# Antibody Fv mutants against a CASTOR ACT domain protein

The target was a CASTOR ACT domain-containing protein from Cryptosporangium.

Target sequence: MSTFVPQKLHLRPDLFAIERHDSEDIVGSADWVALVRAPQGLTVIRTVADAADGWRAFQGQSSHELDVPGMLLSILAPLGEAGLPVFAASTYDADLVLVPASHAEKAATVLSTAGHEVHEDRDHHESL

Starting Fv, numbered sequentially along each chain: VH: EVTLKESGPALVKPTQTLTLTCTFSGFSLADNMMGAGWIRQPPGKALEWLANIHTNDNKYYNPSLKNRLTISKDTSKNQVVLTMTNMDPVDTATYYCARAESVQFDVWGQGTMVTVSS VL: DIQMTQSPSSLSASVGDRVTITCLASEDSDYLLAWYQQKPGKAPKLLIYADDKLQSGVPSRFSGSGSGTDYTLTISSLQPEDFATYYCQQRTRKSLTFGGGTKVEIK

Predicted complex (target, then binder):
């Protein structure tokens, strides 16, 4: 059965696009955060400056143990039960769980209600 | 099939403490990420939310009543318990427990009528 | 706390009518909104969650819409079994409240 794994989740300040590319030209750019080669093309998650239909991401806890059961499930299950669309990309150190930007606060409500500690990382940006 | 059953006294005197128990069947509180809540309805009136309990003992209370309410769960008995202090005749209502699928209440008990009078 | 004002408080309608029920929030916020149906002597039944998502087993004639302060439940073609009282429910991080209810009666 499922075991709930409470996590400290950070709502990233970044705006993301989720795209499908027919070529791998994007590999050389600096703005992607995930690339997945699939039969239909290259799936790209990248940061964008502005997008009407962009995504925001909740970043999970860092973990060096890849086999901790239920970590991603504990984030995805509450969102799915609430009827919110999600897109996920797991990294070596953490899960990145994306929701439509228009649903970010609703998703934060769902995740905090489930038992996660939800923080917004808005103040981590500095001027370039 | 998931069912919920409320139990507790049908009659309570003013100032007494009400204790209501919700027993889950066909669903394990220990093995799931869903929550539970209590809602009441005075005769002929609207629904009023009382309290929720979720995983990790994460609790929420109606702010107008929070000094009178305590919610807890006993996963070994598959039960959720509500305690409400200092009962008054205006608290006469049907009390429902419900499963919280995330933030909405997807399965409800049949309700139990509690009358508060001398 | 946040109040949800339902309109109308009651209405009379005929089988086949399109029925619209509104729920107005006292503050603008990013609510998670649900709709419930309650028949006399019965517990409420979930119809709509997350503003516009249809609960499993609920007929497609029910739909939800809205955002911000204004939310609507629509029954596209009223059936005999739809005569009931309907409640909205909002959820935010800090608040959970029900509307006052709308009773739908046979004309």
């Amino acid at each position: 059965m499922s075991t709930f794994v409470p996590q400290k989740l950070h709502l990233r300040p970044d705006l993301f696009a989720i795209e499908r590319h027919d070529s791998e030209d994007i590999v050389g750019s600096a703005d992607w955060v995930a690339l997945v080669r699939a039969p239909q093309g290259l799936t790209v998650i990248r940061t964008v400056a502005d997008a009407a239909d962009g995504w925001r991401a909740f970043q999970g806890q860092s973990s060096h143990e890849l086999d901790v059961p239920g970590m991603l499930l504990s984030i995805l299950a509450p969102l799915g039960e609430a009827g919110l669309p999600v897109f996920a990309a797991s990294t070596y150190d953490a899960d990145l769980v994306l929701v439509p930007a228009s649903h970010a606060e609703k998703a934060a409500t769902v995740l905090s209600t489930a038992g996660h500690e939800v923080h917004e990382d808005r103040d981590h940006h500095e001027s370039l | 099939e998931v069912t919920l059953k409320e139990s507790g006294p049908a009659l309570v005197k003013p100032t007494q403490t009400l204790t209501l128990t919700c027993t889950f069947s066909g669903f394990s509180l220990a093995d799931n990420m869903m929550g539970a809540g209590w809602i009441r309805q005075p005769p002929g009136k609207a629904l009023e939310w009382l309290a929720n309990i979720h995983t990790n003992d994460n609790k929420y209370y109606n702010p107008s009543l929070k000094n009178r309410l305590t919610i807890s769960k006993d996963t070994s008995k598959n039960q959720v318990v509500l305690t409400m202090t200092n009962m008054d005749p205006v608290d006469t209502a049907t009390y429902y427990c419900a499963r919280a699928e995330s933030v909405q209440f997807d399965v409800w008990g049949q309700g139990t009528m509690v009358t508060v009078s001398s | 706390d946040i109040q949800m004002t339902q309109s109308p408080s009651s209405l009379s309608a005929s089988v086949g009518d399109r029925v619209t029920i509104t729920c107005l929030a006292s503050e603008d916020s990013d609510y998670l909104l649900a709709w419930y149906q309650q028949k006399p002597g019965k517990a409420p039944k979930l119809l709509i969650y997350a503003d516009d998502k249809l609960q499993s087993g609920v007929p497609s004639r029910f739909s939800g819409s809205g955002s911000g302060t204004d939310y609507t439940l629509t029954i596209s073609s009223l059936q005999p079994e739809d005569f009931a009282t309907y409640y909205c429910q909002q959820r935010t991080r800090k608040s959970l409240t029900f509307g006052g209810g709308t009773k739908v009666e046979i004309k």

Nothing was measured in an assay: all structures and binding effects are model predictions.

## 1. Heavy D31T

The heavy D31T mutant ranked worse than the starting sequence and was dropped. Heavy D31 had hydrogen-bonded through its backbone to target S2, whereas the mutant could not be placed reliably on the target. Threonine has the same backbone groups, so the cost may have come from lost charge or an altered loop shape.

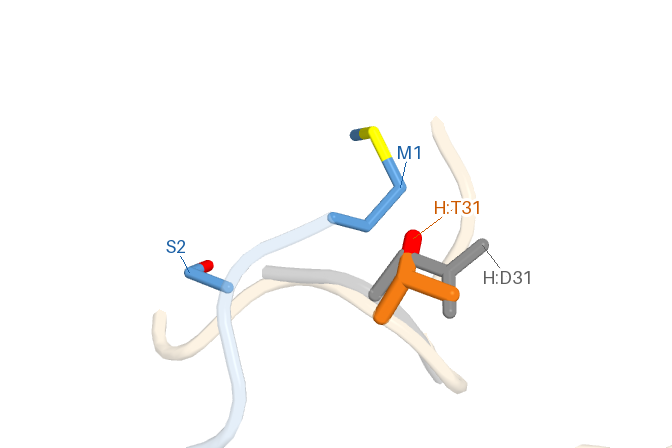
Heavy D31T overlaid on the parent pose near target M1 and S2, with the old side chain gray, the new one orange and target residues blue. These views use one predicted model apiece and draw its polar contacts as dashes; some don't hold up in repeat predictions, and the text doesn't count them.

## 2. Heavy M33G, light L32N

Together, heavy M33G and light L32N came out far behind in the prediction. Heavy M33 had rested against target F4, L73 and S74, and light L32 against target K106 and T109. No dependable binding mode emerged. Both substitutions removed hydrophobic surface, a plausible cause, although their effects could not be separated.

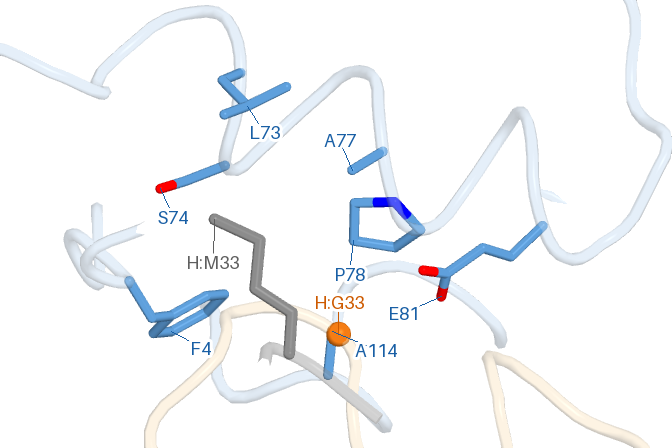
Heavy M33G superimposed on the parent pose, with target F4, L73 and S74.

## 3. Light Y31V and R91Q

Light Y31V with R91Q was predicted to be advantageous, and this mutant became the parent sequence. Light 31 only grazed target K106 as either residue. Light R91 had hydrogen-bonded to target T113, while glutamine merely brushed target T109 and T113.

The Fv also shifted. Light D30 and Y49 gained hydrogen bonds to target H103 and E81, respectively, and light L32 reached target V110. Heavy D31 let go of target S2, and heavy M33 left target L73 and S74. The benefit probably lay in this reseating, since neither new side chain made a firm contact.

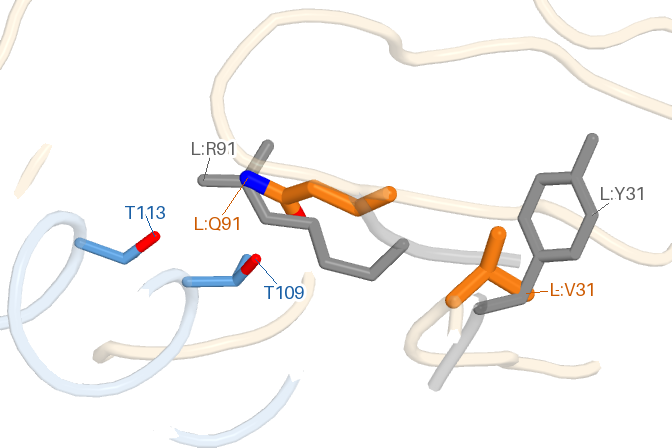
Light R91Q and Y31V, with target T109 and T113.

## 4. Heavy M34G

Heavy M34G ranked better and was carried forward. Heavy M34 had lain against target E81 in the starting complex, but it no longer held a steady contact, and glycine made none either. The contacts did not explain the gain.

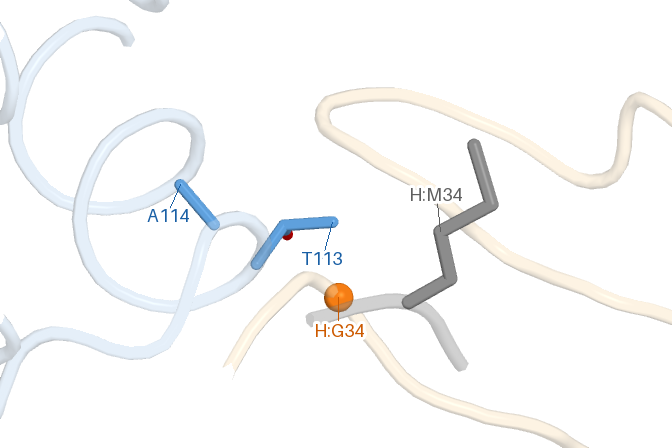
Heavy M34G near target T113 and A114.

## 5. Light K94N

Light K94N was predicted to be tolerated, ranking about level with the parent sequence, which was retained. Neither lysine nor asparagine engaged the target consistently, suggesting that this charge contributed little.

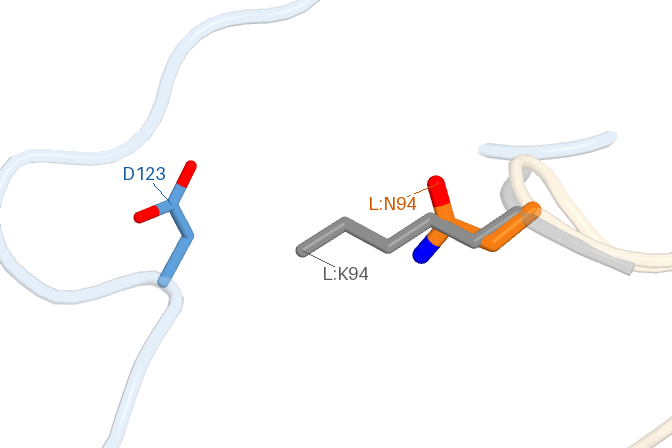
Light K94N, shown with target D123.

## 6. Heavy G35A and S102Y, light S29G

Combining heavy G35A, heavy S102Y and light S29G gave a better predicted binder, which became the parent sequence. Heavy S102 had by then only skimmed target E81, T113 and A114, whereas tyrosine packed against target P78, E81 and A114. Heavy A35 came just within reach of target T113, and light 29 stayed at the fringe of target E105.

Elsewhere, heavy N32 gained packing with target F4 and a hydrogen bond to the target A114 backbone. Heavy H54 traded a bond to the target T113 backbone for one to target S112. Heavy M33 left target F4, and light D30 lost a salt bridge to target K106. No single substitution could be credited.

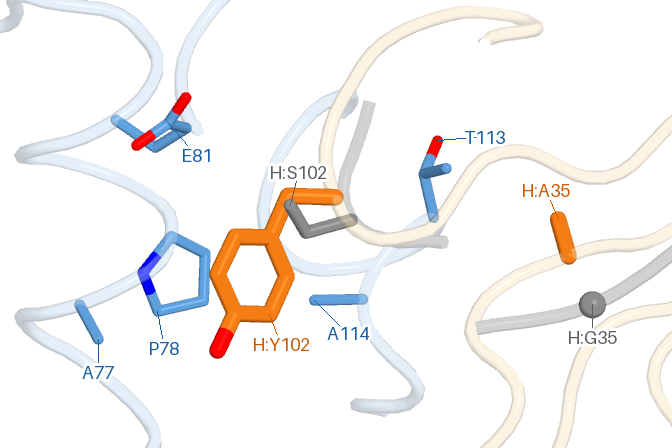
Heavy S102Y and G35A beside target P78, E81, T113 and A114.

## 7. Heavy Y102S

The reversion heavy Y102S left the prediction about unchanged, so tyrosine stayed. Serine still met target P78 and A114, giving up only the packing against target E81. The ring therefore seemed dispensable, and the previous gain may have owed more to heavy G35A, light S29G or both.

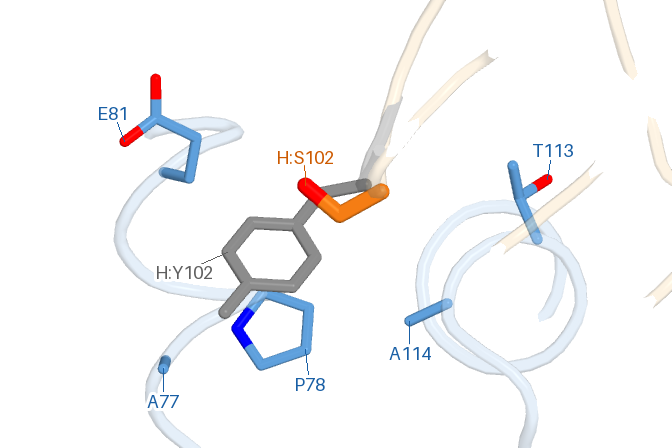
Heavy Y102S beside target P78, E81 and A114.

## 8. Heavy H54Y, light Q91H

Heavy H54Y plus light Q91H was predicted to be severely damaging. Heavy H54 had hydrogen-bonded to both the backbone and side chain of target S112; tyrosine lay against target S112 and T113 without either bond. Light 91 kept its contact with target T109. Heavy T55 lost target G115, while light R93 gained target S112. The missing hydrogen bonds were the likeliest cause, though the heavy substitution was not tested alone.

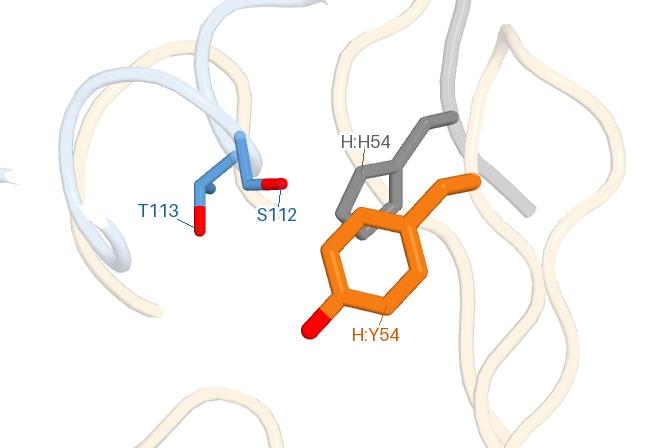
Heavy H54Y with target S112 and T113.

## 9. Heavy N32E and V103L, light Q91L

The mutant carrying heavy N32E, heavy V103L and light Q91L ranked alongside the parent sequence and was not adopted. Glutamate lost the hold of heavy N32 on target F4 and A114. Heavy L103 extended valine's contact with target A82 to target E81 and V110, and light L91 still met target T109.

Heavy M33 picked up target F4 and A114, and heavy G34 bonded to target A114 backbone to backbone. Heavy H54 lost its bond to the target S112 side chain, and heavy Y102 left target A114. Gains and losses may have cancelled.

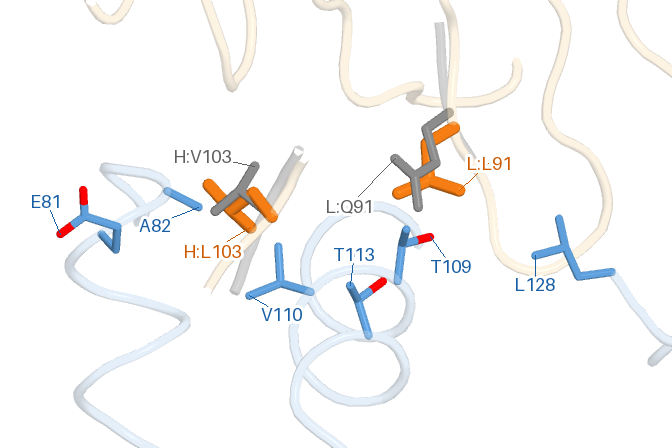
Heavy V103L and light Q91L among target E81, A82, T109 and V110.

## 10. Heavy A35K and N56D, light L32R

Heavy A35K, heavy N56D and light L32R made a far poorer predicted binder, with no trustworthy placement. In the parent sequence, heavy A35 had grazed target T113, heavy N56 had met target G115 and bonded to the target H116 backbone, and light L32 had nestled against target K106, T109 and V110. The new charges may have been hard to accommodate, particularly an arginine beside target K106.

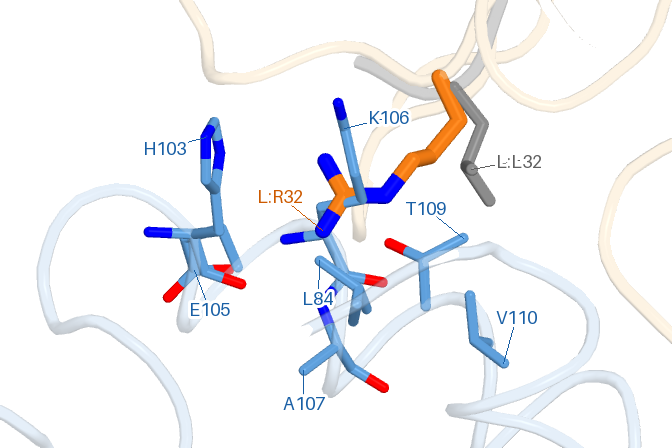
Light L32R overlaid on the parent pose near target K106, T109 and V110.

## 11. Light Y49L and A50W

Light Y49L and A50W together were predicted to destabilize the complex greatly. Light Y49 had both packed against and hydrogen-bonded to target E81; leucine, shorter and without a hydroxyl, did neither. Light W50 covered target E81 as well as A82, alanine's former partner. Light T92 and R93 gained contacts with target E105, while heavy T55 lost target G115. Either losing the tyrosine or crowding by tryptophan could have been responsible.

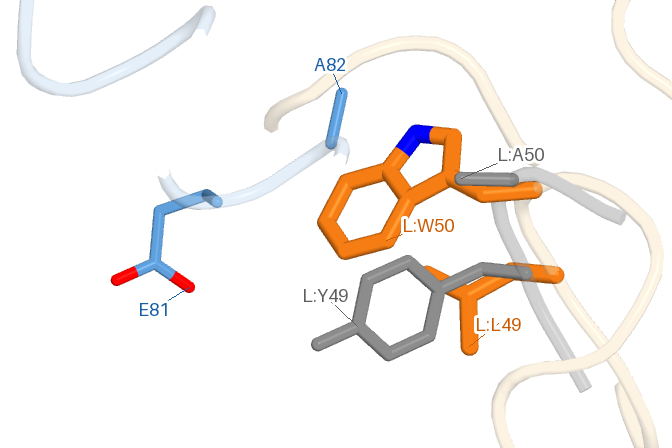
Light A50W and Y49L next to target E81 and A82.

## 12. Heavy N58T, light L32K

Heavy N58T with light L32K ranked far worse, and the orientation of the Fv became uncertain. Heavy N58 had made only glancing contact with target E117, whereas light L32 had fitted against target K106, T109 and V110. Placing a positive charge at that leucine site was the more plausible cause, echoing mutant 10.

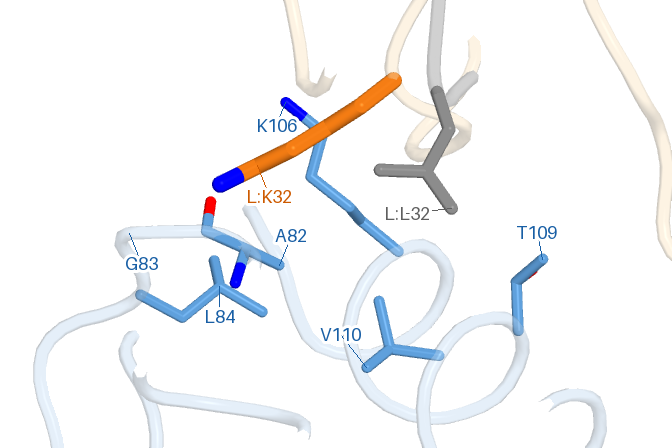
Light L32K superimposed on the parent pose, with target K106, T109 and V110.

## 13. Heavy G34N, light L32Y and Y49R

The prediction put heavy G34N with light L32Y and Y49R far behind the parent sequence. Heavy 34 remained marginal near target T113, and light Y32 retained leucine's partners. Light R49 bonded to the backbone of target E81, replacing tyrosine's side-chain bond and packing.

Heavy N32 lost its bond to target A114, heavy Y102 its packing there, and light A50 its contact with target A82. New packing against target F4, V110 and S112 apparently did not compensate.

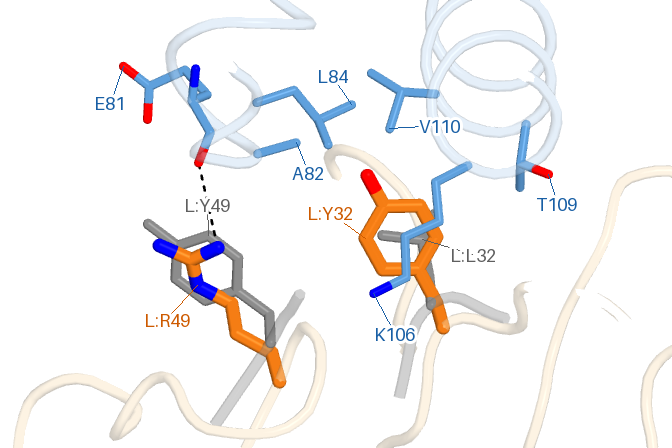
Light L32Y and Y49R with target E81, A82, K106, T109 and V110.

## 14. Heavy H54P and Y102L, light L32Y

Heavy H54P, heavy Y102L and light L32Y were jointly predicted to be highly damaging. Proline lost the bonds from heavy H54 to target S112 and scarcely reached target T113. Heavy L102 kept tyrosine's partners, while light Y32 held target V110 but exchanged target K106 and T109 for A82.

Heavy N32 and T55 also lost their contacts, although heavy M33 and V103 gained target F4 and T113, respectively. Disruption around target S112 probably contributed, as suspected for mutant 8.

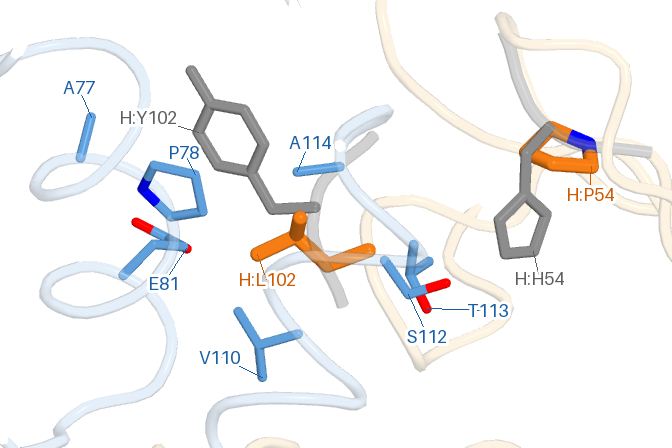
Heavy Y102L and H54P with target P78, E81, S112, T113 and A114.

## The best sequence and what the predictions favored

Mutant 6 was the best overall and ranked far better than the start, with a confidently predicted interface. It carried heavy M34G, G35A and S102Y, and light S29G, Y31V and R91Q.

Final sequence: VH: EVTLKESGPALVKPTQTLTLTCTFSGFSLADNMGAAGWIRQPPGKALEWLANIHTNDNKYYNPSLKNRLTISKDTSKNQVVLTMTNMDPVDTATYYCARAEYVQFDVWGQGTMVTVSS VL: DIQMTQSPSSLSASVGDRVTITCLASEDGDVLLAWYQQKPGKAPKLLIYADDKLQSGVPSRFSGSGSGTDYTLTISSLQPEDFATYYCQQQTRKSLTFGGGTKVEIK

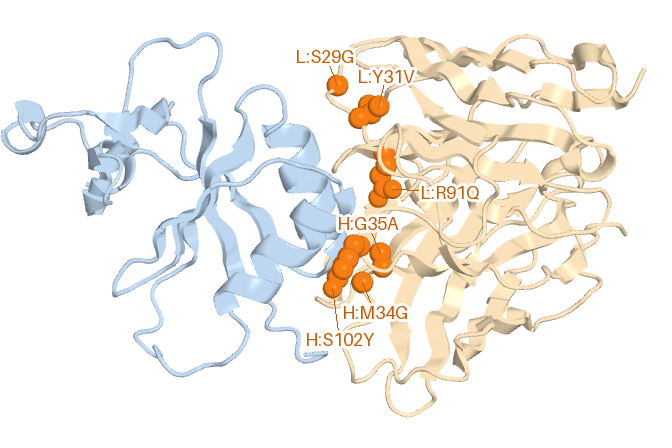
The final complex, with the target pale blue, the Fv pale orange and side chains that differ from the start as orange spheres.

On the light chain, the predictions favored a medium-sized hydrophobic residue, L32, against target K106, T109 and V110. They also favored a hydrogen-bonding Y49 at target E81 and a small A50 at target A82. Charged residues completed that patch: light D30 bonded to target H103, and light D51 and R93 formed salt bridges with target K106 and E105, though none was varied.

On the heavy chain, the favored arrangement had compact polar side chains: H54 bonding to target S112, and N32 and N56 to the target backbone at A114 and H116. Glycine was preferred to methionine at heavy 34, while heavy 102 accepted tyrosine or serine.

The changes to avoid, all inferred from combined substitutions, were polar, positive or aromatic residues at light 32, tyrosine or proline at heavy 54, loss of light Y49, and bulk at light 50.